Side-chain replacements in a nanobody against a Chromobacterium thioesterase domain

The target is a thioesterase domain-containing protein from Chromobacterium.

Target sequence: MTETESALQLAEHSALAMLSQDRASASLGMELLEVAPGRARLRMRVRDDMLNGFQLCHGGLLCALADTAFAVACNSWGPRALGAAISMEYLLPARSGDCLLAEAECLHQGGQQGLYDVRVSNQRGEVLALLRGRSHRPAS

Starting nanobody, numbered sequentially along the chain: EVQLVESGGGLVQTGDSLRLSCAASGSDSEIGIAAWFRQAPGKQRELVARVYRDGRKEYADFAKVRFTISRDTAKQTVYLQMSSLRPEDTAVYYCAVVIGIGYYWGQGTQVTVSS

Predicted complex (target, then binder):
């Protein structure tokens, strides 16, 4: 293993340590499936207590899942990063019992700003939502 | 509360094999990501092998030929089969797992390989 590979694996460790302290994501039952530099895959099952007034998964909770995947991905490089902006497009509804997969990918990572896409899909592979996030690495 | 118990370490001779085990208890949830790391005295902790929930495996270059990571989901246990051991494999070996979003480390098991 090269020194570069070891440094990237230590950076992924930092993302895992941060995620393990995420009480919001834990309370929603999220599960981390993959972490790598600039990438993350998380899963969440839609529970009945997540439904809105139309009996669909609350859009805010789809956003929470996508935002968590974004947060893991942007914190998988070493430097601490915070979400600066997100935008989300809802394409299809999520329903009780659905198993949601959020897949985050880095589009661009500069010194202080990063850009990421997150794709949320269900157990049938249908894309339910797309999030774009901009990250910011604070000084010191 | 999740606990990891590592076992299988010990003192062996060059060329020997060992199987390390890491058993998780204290959670109803399945292990997602699992890995073995090692740390020799005065050296940086380094990845040995990783296995994902879907069974995909990644190995450090030094481990690709000689070591095999595996898991038994029914027993909530992760293994590292080490063969053709060398003195440079001497280290404390640590299990690390992700369960849900929780990230847990074992206390380590010593492997010592004599000439």
């Amino acid at each position: 293993m090269t020194e570069t590979e070891s440094a990237l694996q230590l950076a992924e460790h930092s993302a895992l340590a941060m995620l393990s302290q995420d009480r919001a994501s834990a309370s929603l039952g999220m599960e981390l499936l993959e972490v790598a530099p600039g990438r993350a895959r998380l899963r969440m099952r839609v529970r009945d207590d997540m439904l809105n007034g139309f009996q669909l998964c609350h859009g805010g909770l789809l956003c929470a899942l996508a935002d968590t995947a974004f947060a893991v991905a942007c914190n998988s490089w070493g430097p601490r990063a915070l979400g600066a902006a997100i935008s989300m497009e809802y394409l299809l509804p999520a329903r009780s019992g659905d198993c949601l997969l959020a897949e985050a990918e880095c589009l661009h990572q500069g010194g202080q700003q990063g850009l990421y896409d997150v794709r949320v899909s269900n157990q049938r592979g249908e894309v339910l939502a797309l999030l774009r996030g901009r990250s910011h690495r604070p000084a010191s | 509360e999740v606990q990891l118990v590592e076992s299988g370490g010990g003192l062996v001779q060059t060329g020997d094999s060992l199987r390390l085990s890491c058993a998780a208890s204290g959670s109803d949830s399945e292990i997602g990501i699992a890995a073995w790391f090692r740390q020799a005295p005065g050296k940086q902790r380094e990845l040995v092998a990783r296995v994902y929930r879907d069974g995909r495996k990644e190995y450090a270059d030094f481990a690709k030929v000689r070591f095999t990571i595996s898991r038994d989901t029914a027993k909530q246990t992760v293994y590292l089969q080490m063969s053709s051991l060398r003195p440079e494999d001497t280290a404390v070996y640590y299990c690390a797992v992700v369960i849900g979003i929780g990230y847990y480390w074992g206390q380590g098991t010593q492997v010592t390989v004599s000439s």

Every structure and binding outcome described here is a computational prediction, not a measurement.

Design 1. I101Y in the binder's CDR3: predicted binding is sharply down against the starting design. I101 nestles among target L19, D22, S25, A26, M30 and E31, whereas the tyrosine version has no reliable pose. The aromatic ring is probably too bulky for this pocket. The starting design remains the current lead.

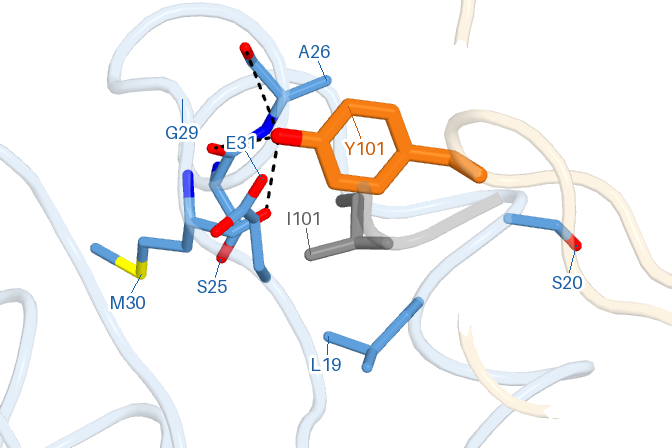
I101Y near target L19, S25, A26 and M30, with the old side chain gray, the new one orange and target residues blue. The close-ups each come from a single predicted structure, whose polar contacts are dashed; only those that persist from model to model count as bonds in the text.

Design 2. The change is G100Y in CDR3, and the predicted verdict is strongly destabilizing for binding. Binder G100 makes a backbone-to-backbone hydrogen bond with target L32, on a strand. With tyrosine, the complex cannot be modelled with confidence, suggesting that so close an approach leaves no room for a ring.

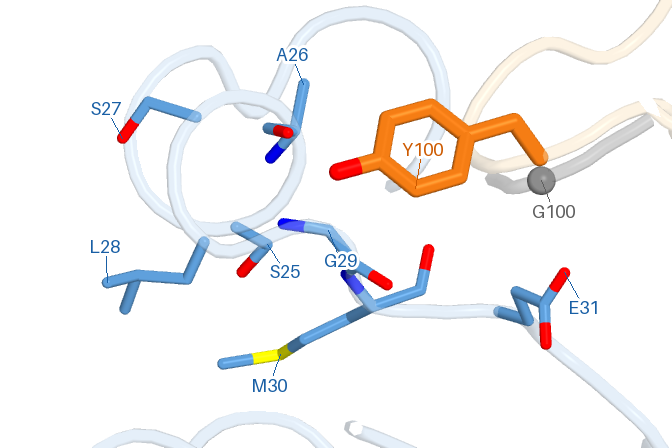
G100Y laid onto the earlier pose, beside target residues S25 through E31.

Design 3. Following R50H in CDR2, the binder is predicted to bind much more weakly. R50 forms a salt bridge with E12 on a target helix, and H50 yields no dependable pose. Histidine is shorter and mostly uncharged, so it likely cannot sustain that pairing.

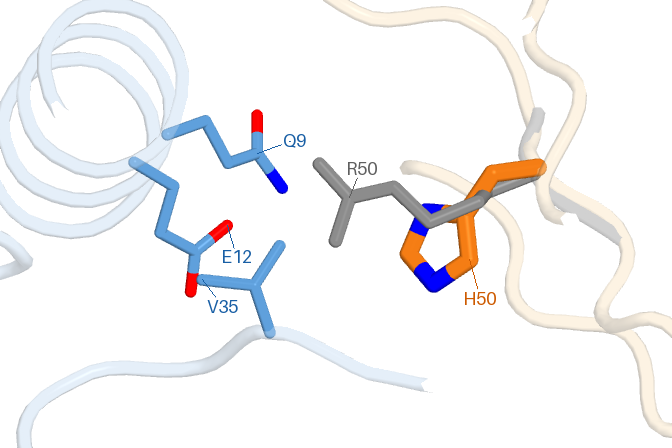
R50H laid onto the earlier pose, with target Q9, E12 and V35.

Design 4. Y103G in CDR3: modelled binding falls far below the current lead. Binder Y103 hydrogen-bonds to target H13 and lies against H13 and L16. With glycine, the binder's placement becomes uncertain, plausibly because that surface is uncovered and the loop is more flexible.

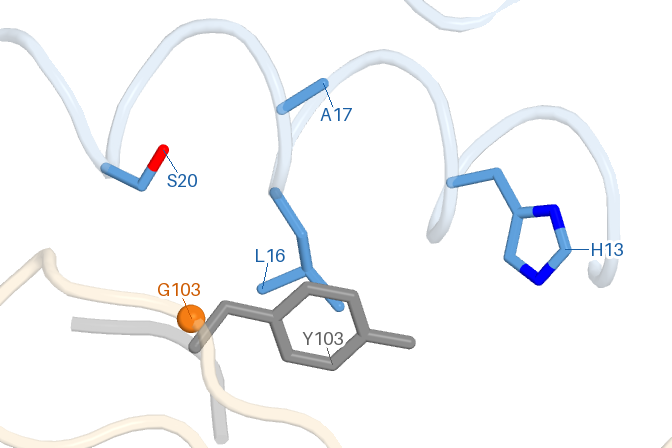
Y103G with target H13, L16, A17 and S20.

Design 5. The change is Y52D in CDR2, predicted to be strongly destabilizing for binding. Binder Y52 rests against target E34, while D52 gives no convincing complex. The likely costs are the loss of the ring's packing and a negative charge placed beside a glutamate.

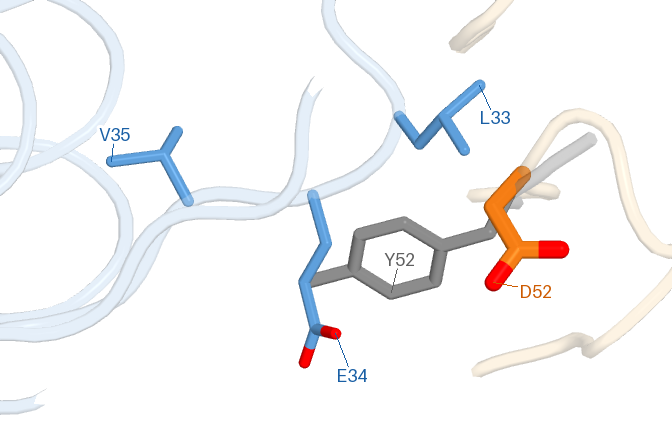
Y52D with target L33, E34 and V35.

Design 6. Following E58K in CDR2, the binder is predicted to bind more strongly. E58 has no consistent target contact, but K58 packs against target L8 and the pose shifts. Binder R50 adds a salt bridge to target E5, binder L47 moves from target Q9 to E5, and binder R53 reaches target L33. Binder I101 loses target D22, and binder Y103 loses its hydrogen bond to target H13.

Lysine's hydrocarbon stem suits leucine, and the charge reversal probably suits a helix bearing two glutamates. This design becomes the current lead.

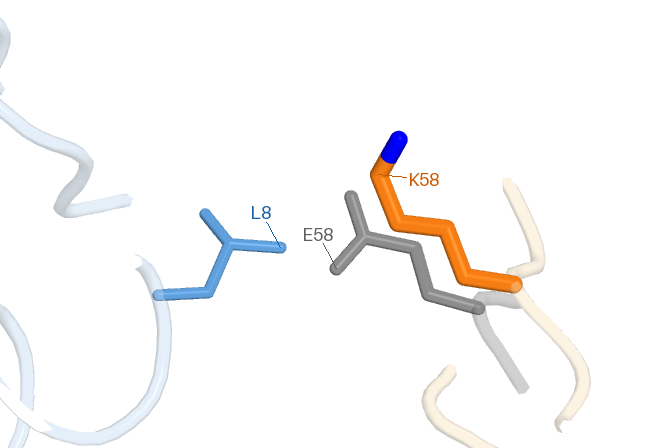
E58K with target L8.

Design 7. R50Y in CDR2: predicted binding drops steeply against the current lead. Binder Y50 touches and hydrogen-bonds to target E12, but the salt bridges to both E5 and E12 are gone. Gains elsewhere, including a hydrogen bond from binder Y52 to the target V35 backbone, do not compensate. Together with histidine, this points to a need for a long, positive side chain.

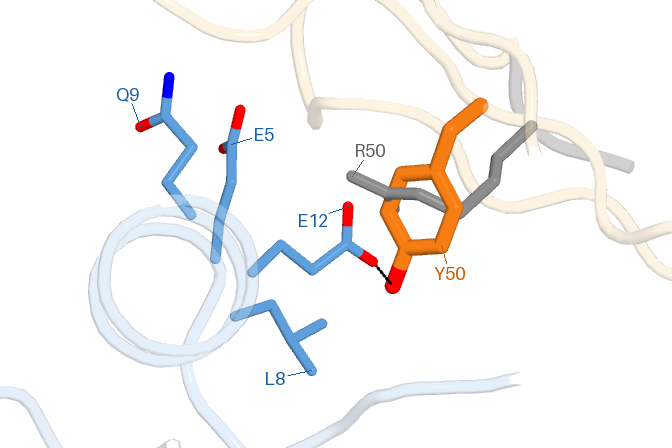
R50Y with target E5, L8, Q9 and E12.

Design 8. The change is I101T in CDR3, and the predicted verdict is destabilizing for binding. Binder T101 keeps target L19 and M30 but lets go of S25 and A26. Smaller and more polar than isoleucine, threonine seems to underfill a largely nonpolar pocket.

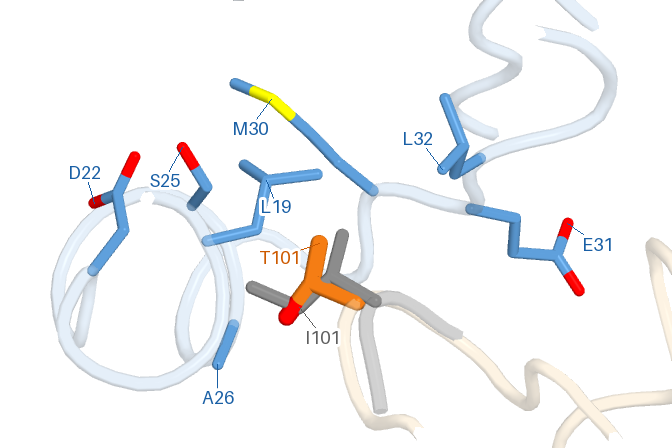
I101T with target L19, S25, A26 and M30.

Design 9. Following I101L in CDR3, the binder is expected to bind more strongly. L101 retains target L19, S25, A26 and M30 and also reaches E31 and L32. Leucine matches isoleucine in size but branches farther from the backbone, which apparently fits the pocket better. The current lead now carries E58K and I101L.

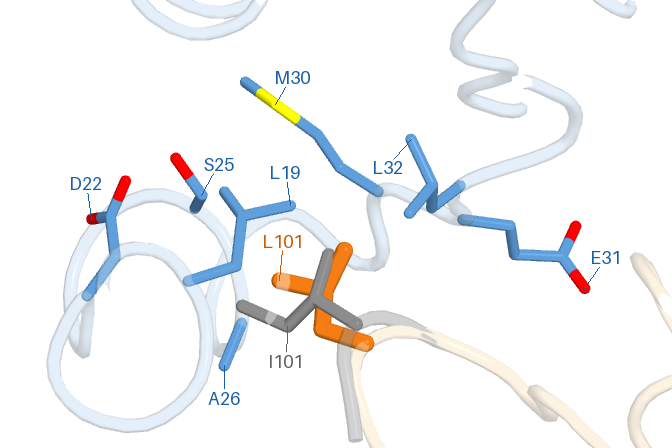
I101L with target L19, S25, A26, M30, E31 and L32.

Design 10. L101V in CDR3: computed binding is far down against the current lead. The shorter binder V101 still meets target L19, S25, A26 and M30 but loses E31 and L32. Leucine's reach toward the strand seems to matter, though the contacts alone do not explain so large a drop.

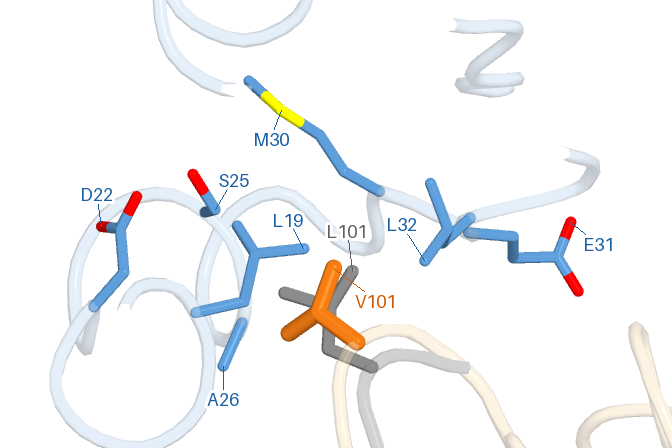
L101V with target L19, S25, A26, M30, E31 and L32.

Design 11. The change is G32W in CDR1, predicted to be strongly destabilizing for binding. Binder G32 only grazes target L32 and L33, and the tryptophan version has no trustworthy pose. There may be too little space here, or the loop may need a backbone shape that glycine allows.

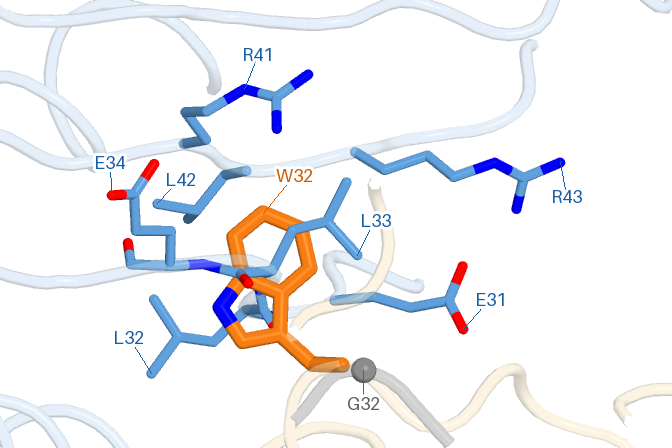
G32W laid onto the earlier pose, with target E31 through E34 and R41 through R43.

Design 12. Following G32L in CDR1, the binder is predicted to bind much more weakly. Glycine's light contact with target L32 and L33 again gives way to an uncertain pose. Even a leucine, chemically well matched to those neighbours, seems to crowd the site or distort the loop.

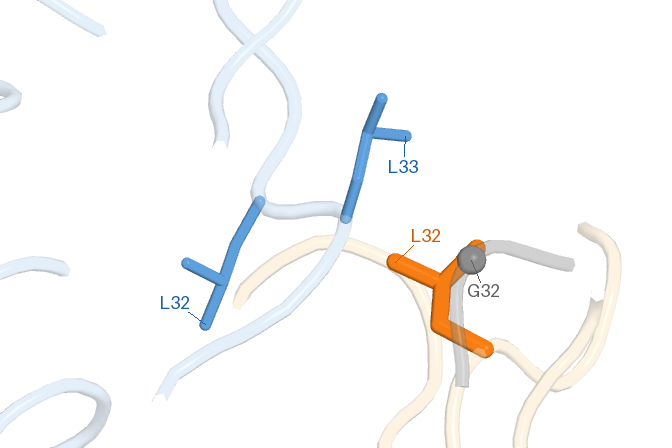
Binder G32L with target L32 and L33.

Design 13. L101M in CDR3: predicted binding is heavily reduced against the current lead. Binder M101 holds target L19, M30 and E31 but gives up S25, A26 and L32. Methionine is nonpolar but unbranched, so the pocket appears to select for shape as well as hydrophobicity.

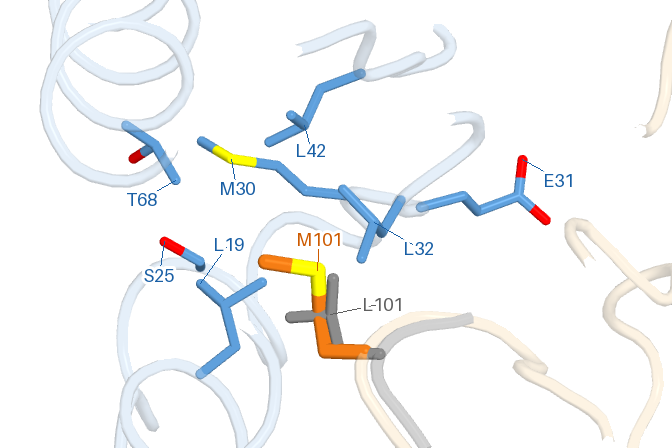
L101M with target L19, S25, M30, E31 and L32.

Design 14. The change is R53V in CDR2, and the predicted verdict is roughly neutral for binding. Binder R53 forms a salt bridge with target E31 and packs on L33, but sits near the like-charged target R43. V53 merely brushes L33 and R43.

Meanwhile, binder E30 pairs with target R43, binder I33 gains target E34, and binder V98 loses target L32. Gains and losses seem to cancel, and the current lead keeps R53.

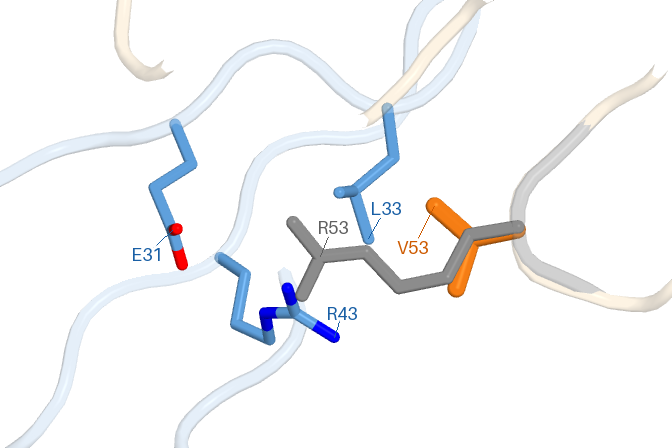
R53V with target E31, L33 and R43.

Design 15. Following G100A in CDR3, the binder is predicted to bind about as strongly as before. A100 preserves the backbone hydrogen bond to target L32. A methyl group evidently fits where tyrosine does not, but it adds no contact and is not carried forward.

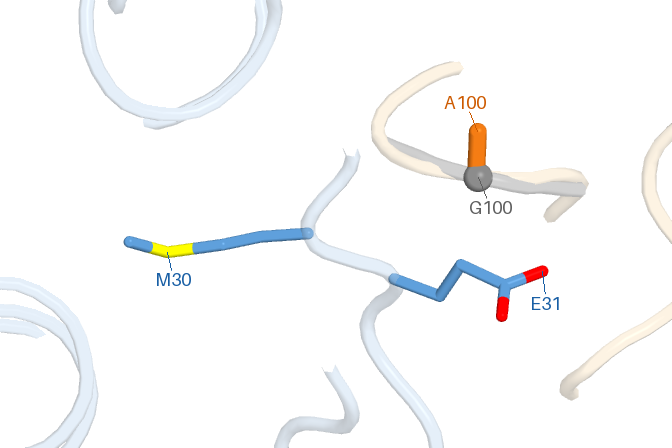
G100A with target M30 and E31.

Design 16. E30R in CDR1: modelled binding is essentially flat against the current lead. Both side chains make only marginal contact with target E31, which probably explains why reversing the charge matters little in this pose. The binder keeps E30.

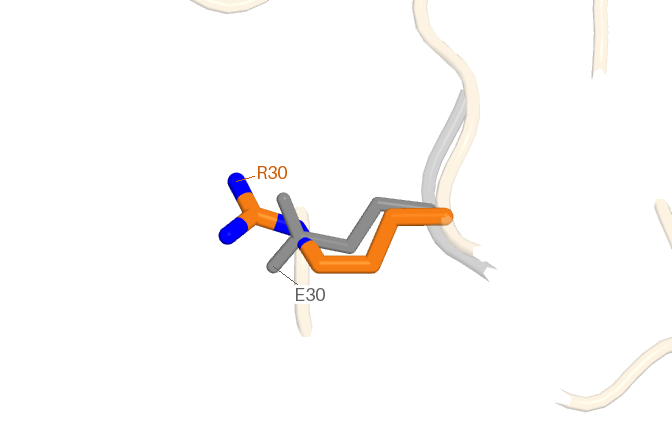
E30R, with no target residue near enough to be drawn.

Design 17. The change is R53N in CDR2, predicted to be stabilizing for binding. Binder N53 gives up the salt bridge to target E31, keeps the packing on L33 and hydrogen-bonds to target R41, with no positive charge to oppose R43.

Binder E30 pairs with target R43 and binder I33 gains target E34, but both also happen with valine. Asparagine's advantage therefore probably lies in its own hydrogen bond and the retained packing. This design becomes the current lead.

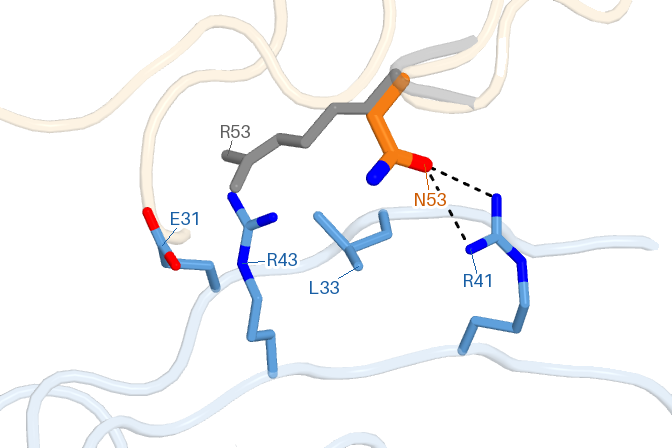
R53N with target E31, L33, R41 and R43.

The best design overall combines E58K, I101L and R53N. It has a confidently modelled interface and is predicted to bind far better than the starting nanobody.

Final sequence: EVQLVESGGGLVQTGDSLRLSCAASGSDSEIGIAAWFRQAPGKQRELVARVYNDGRKKYADFAKVRFTISRDTAKQTVYLQMSSLRPEDTAVYYCAVVIGLGYYWGQGTQVTVSS

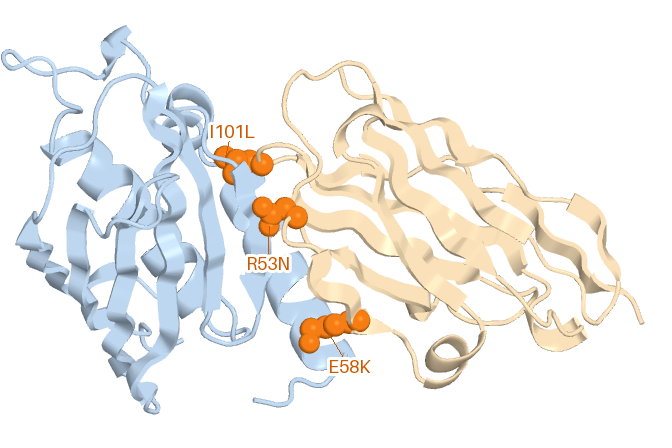
The whole final complex, with the target pale blue, the binder pale orange and the side chains that differ from the start as orange spheres.

The predictions favor a binder that spans the target's helices and its E31–V35 strand. For the pocket lined by target L19, S25, A26 and M30, they favor leucine at binder position 101, ahead of isoleucine, threonine, valine, methionine and tyrosine. Binder position 100 should stay small, glycine or alanine, so that its backbone can bond to target L32. Binder Y103 covers target L16, while binder I33 and V98, neither varied here, add nonpolar packing along the strand.

On the acidic helix, the predictions favor binder R50 bridging target E5 and E12, with binder K58 against target L8. Beside target E34 they favor binder Y52 over aspartate, and the unvaried binder R56 supplies a salt bridge there. Near target R41 and R43, they favor a neutral hydrogen-bonding side chain, binder N53, with binder D54 and E30 pairing with those arginines in the final model.

The replacements to avoid, on these predictions, are bulky side chains at binder positions 32 and 100, loss of the arginine at 50, an acid at 52, and removal of the side chain at 103.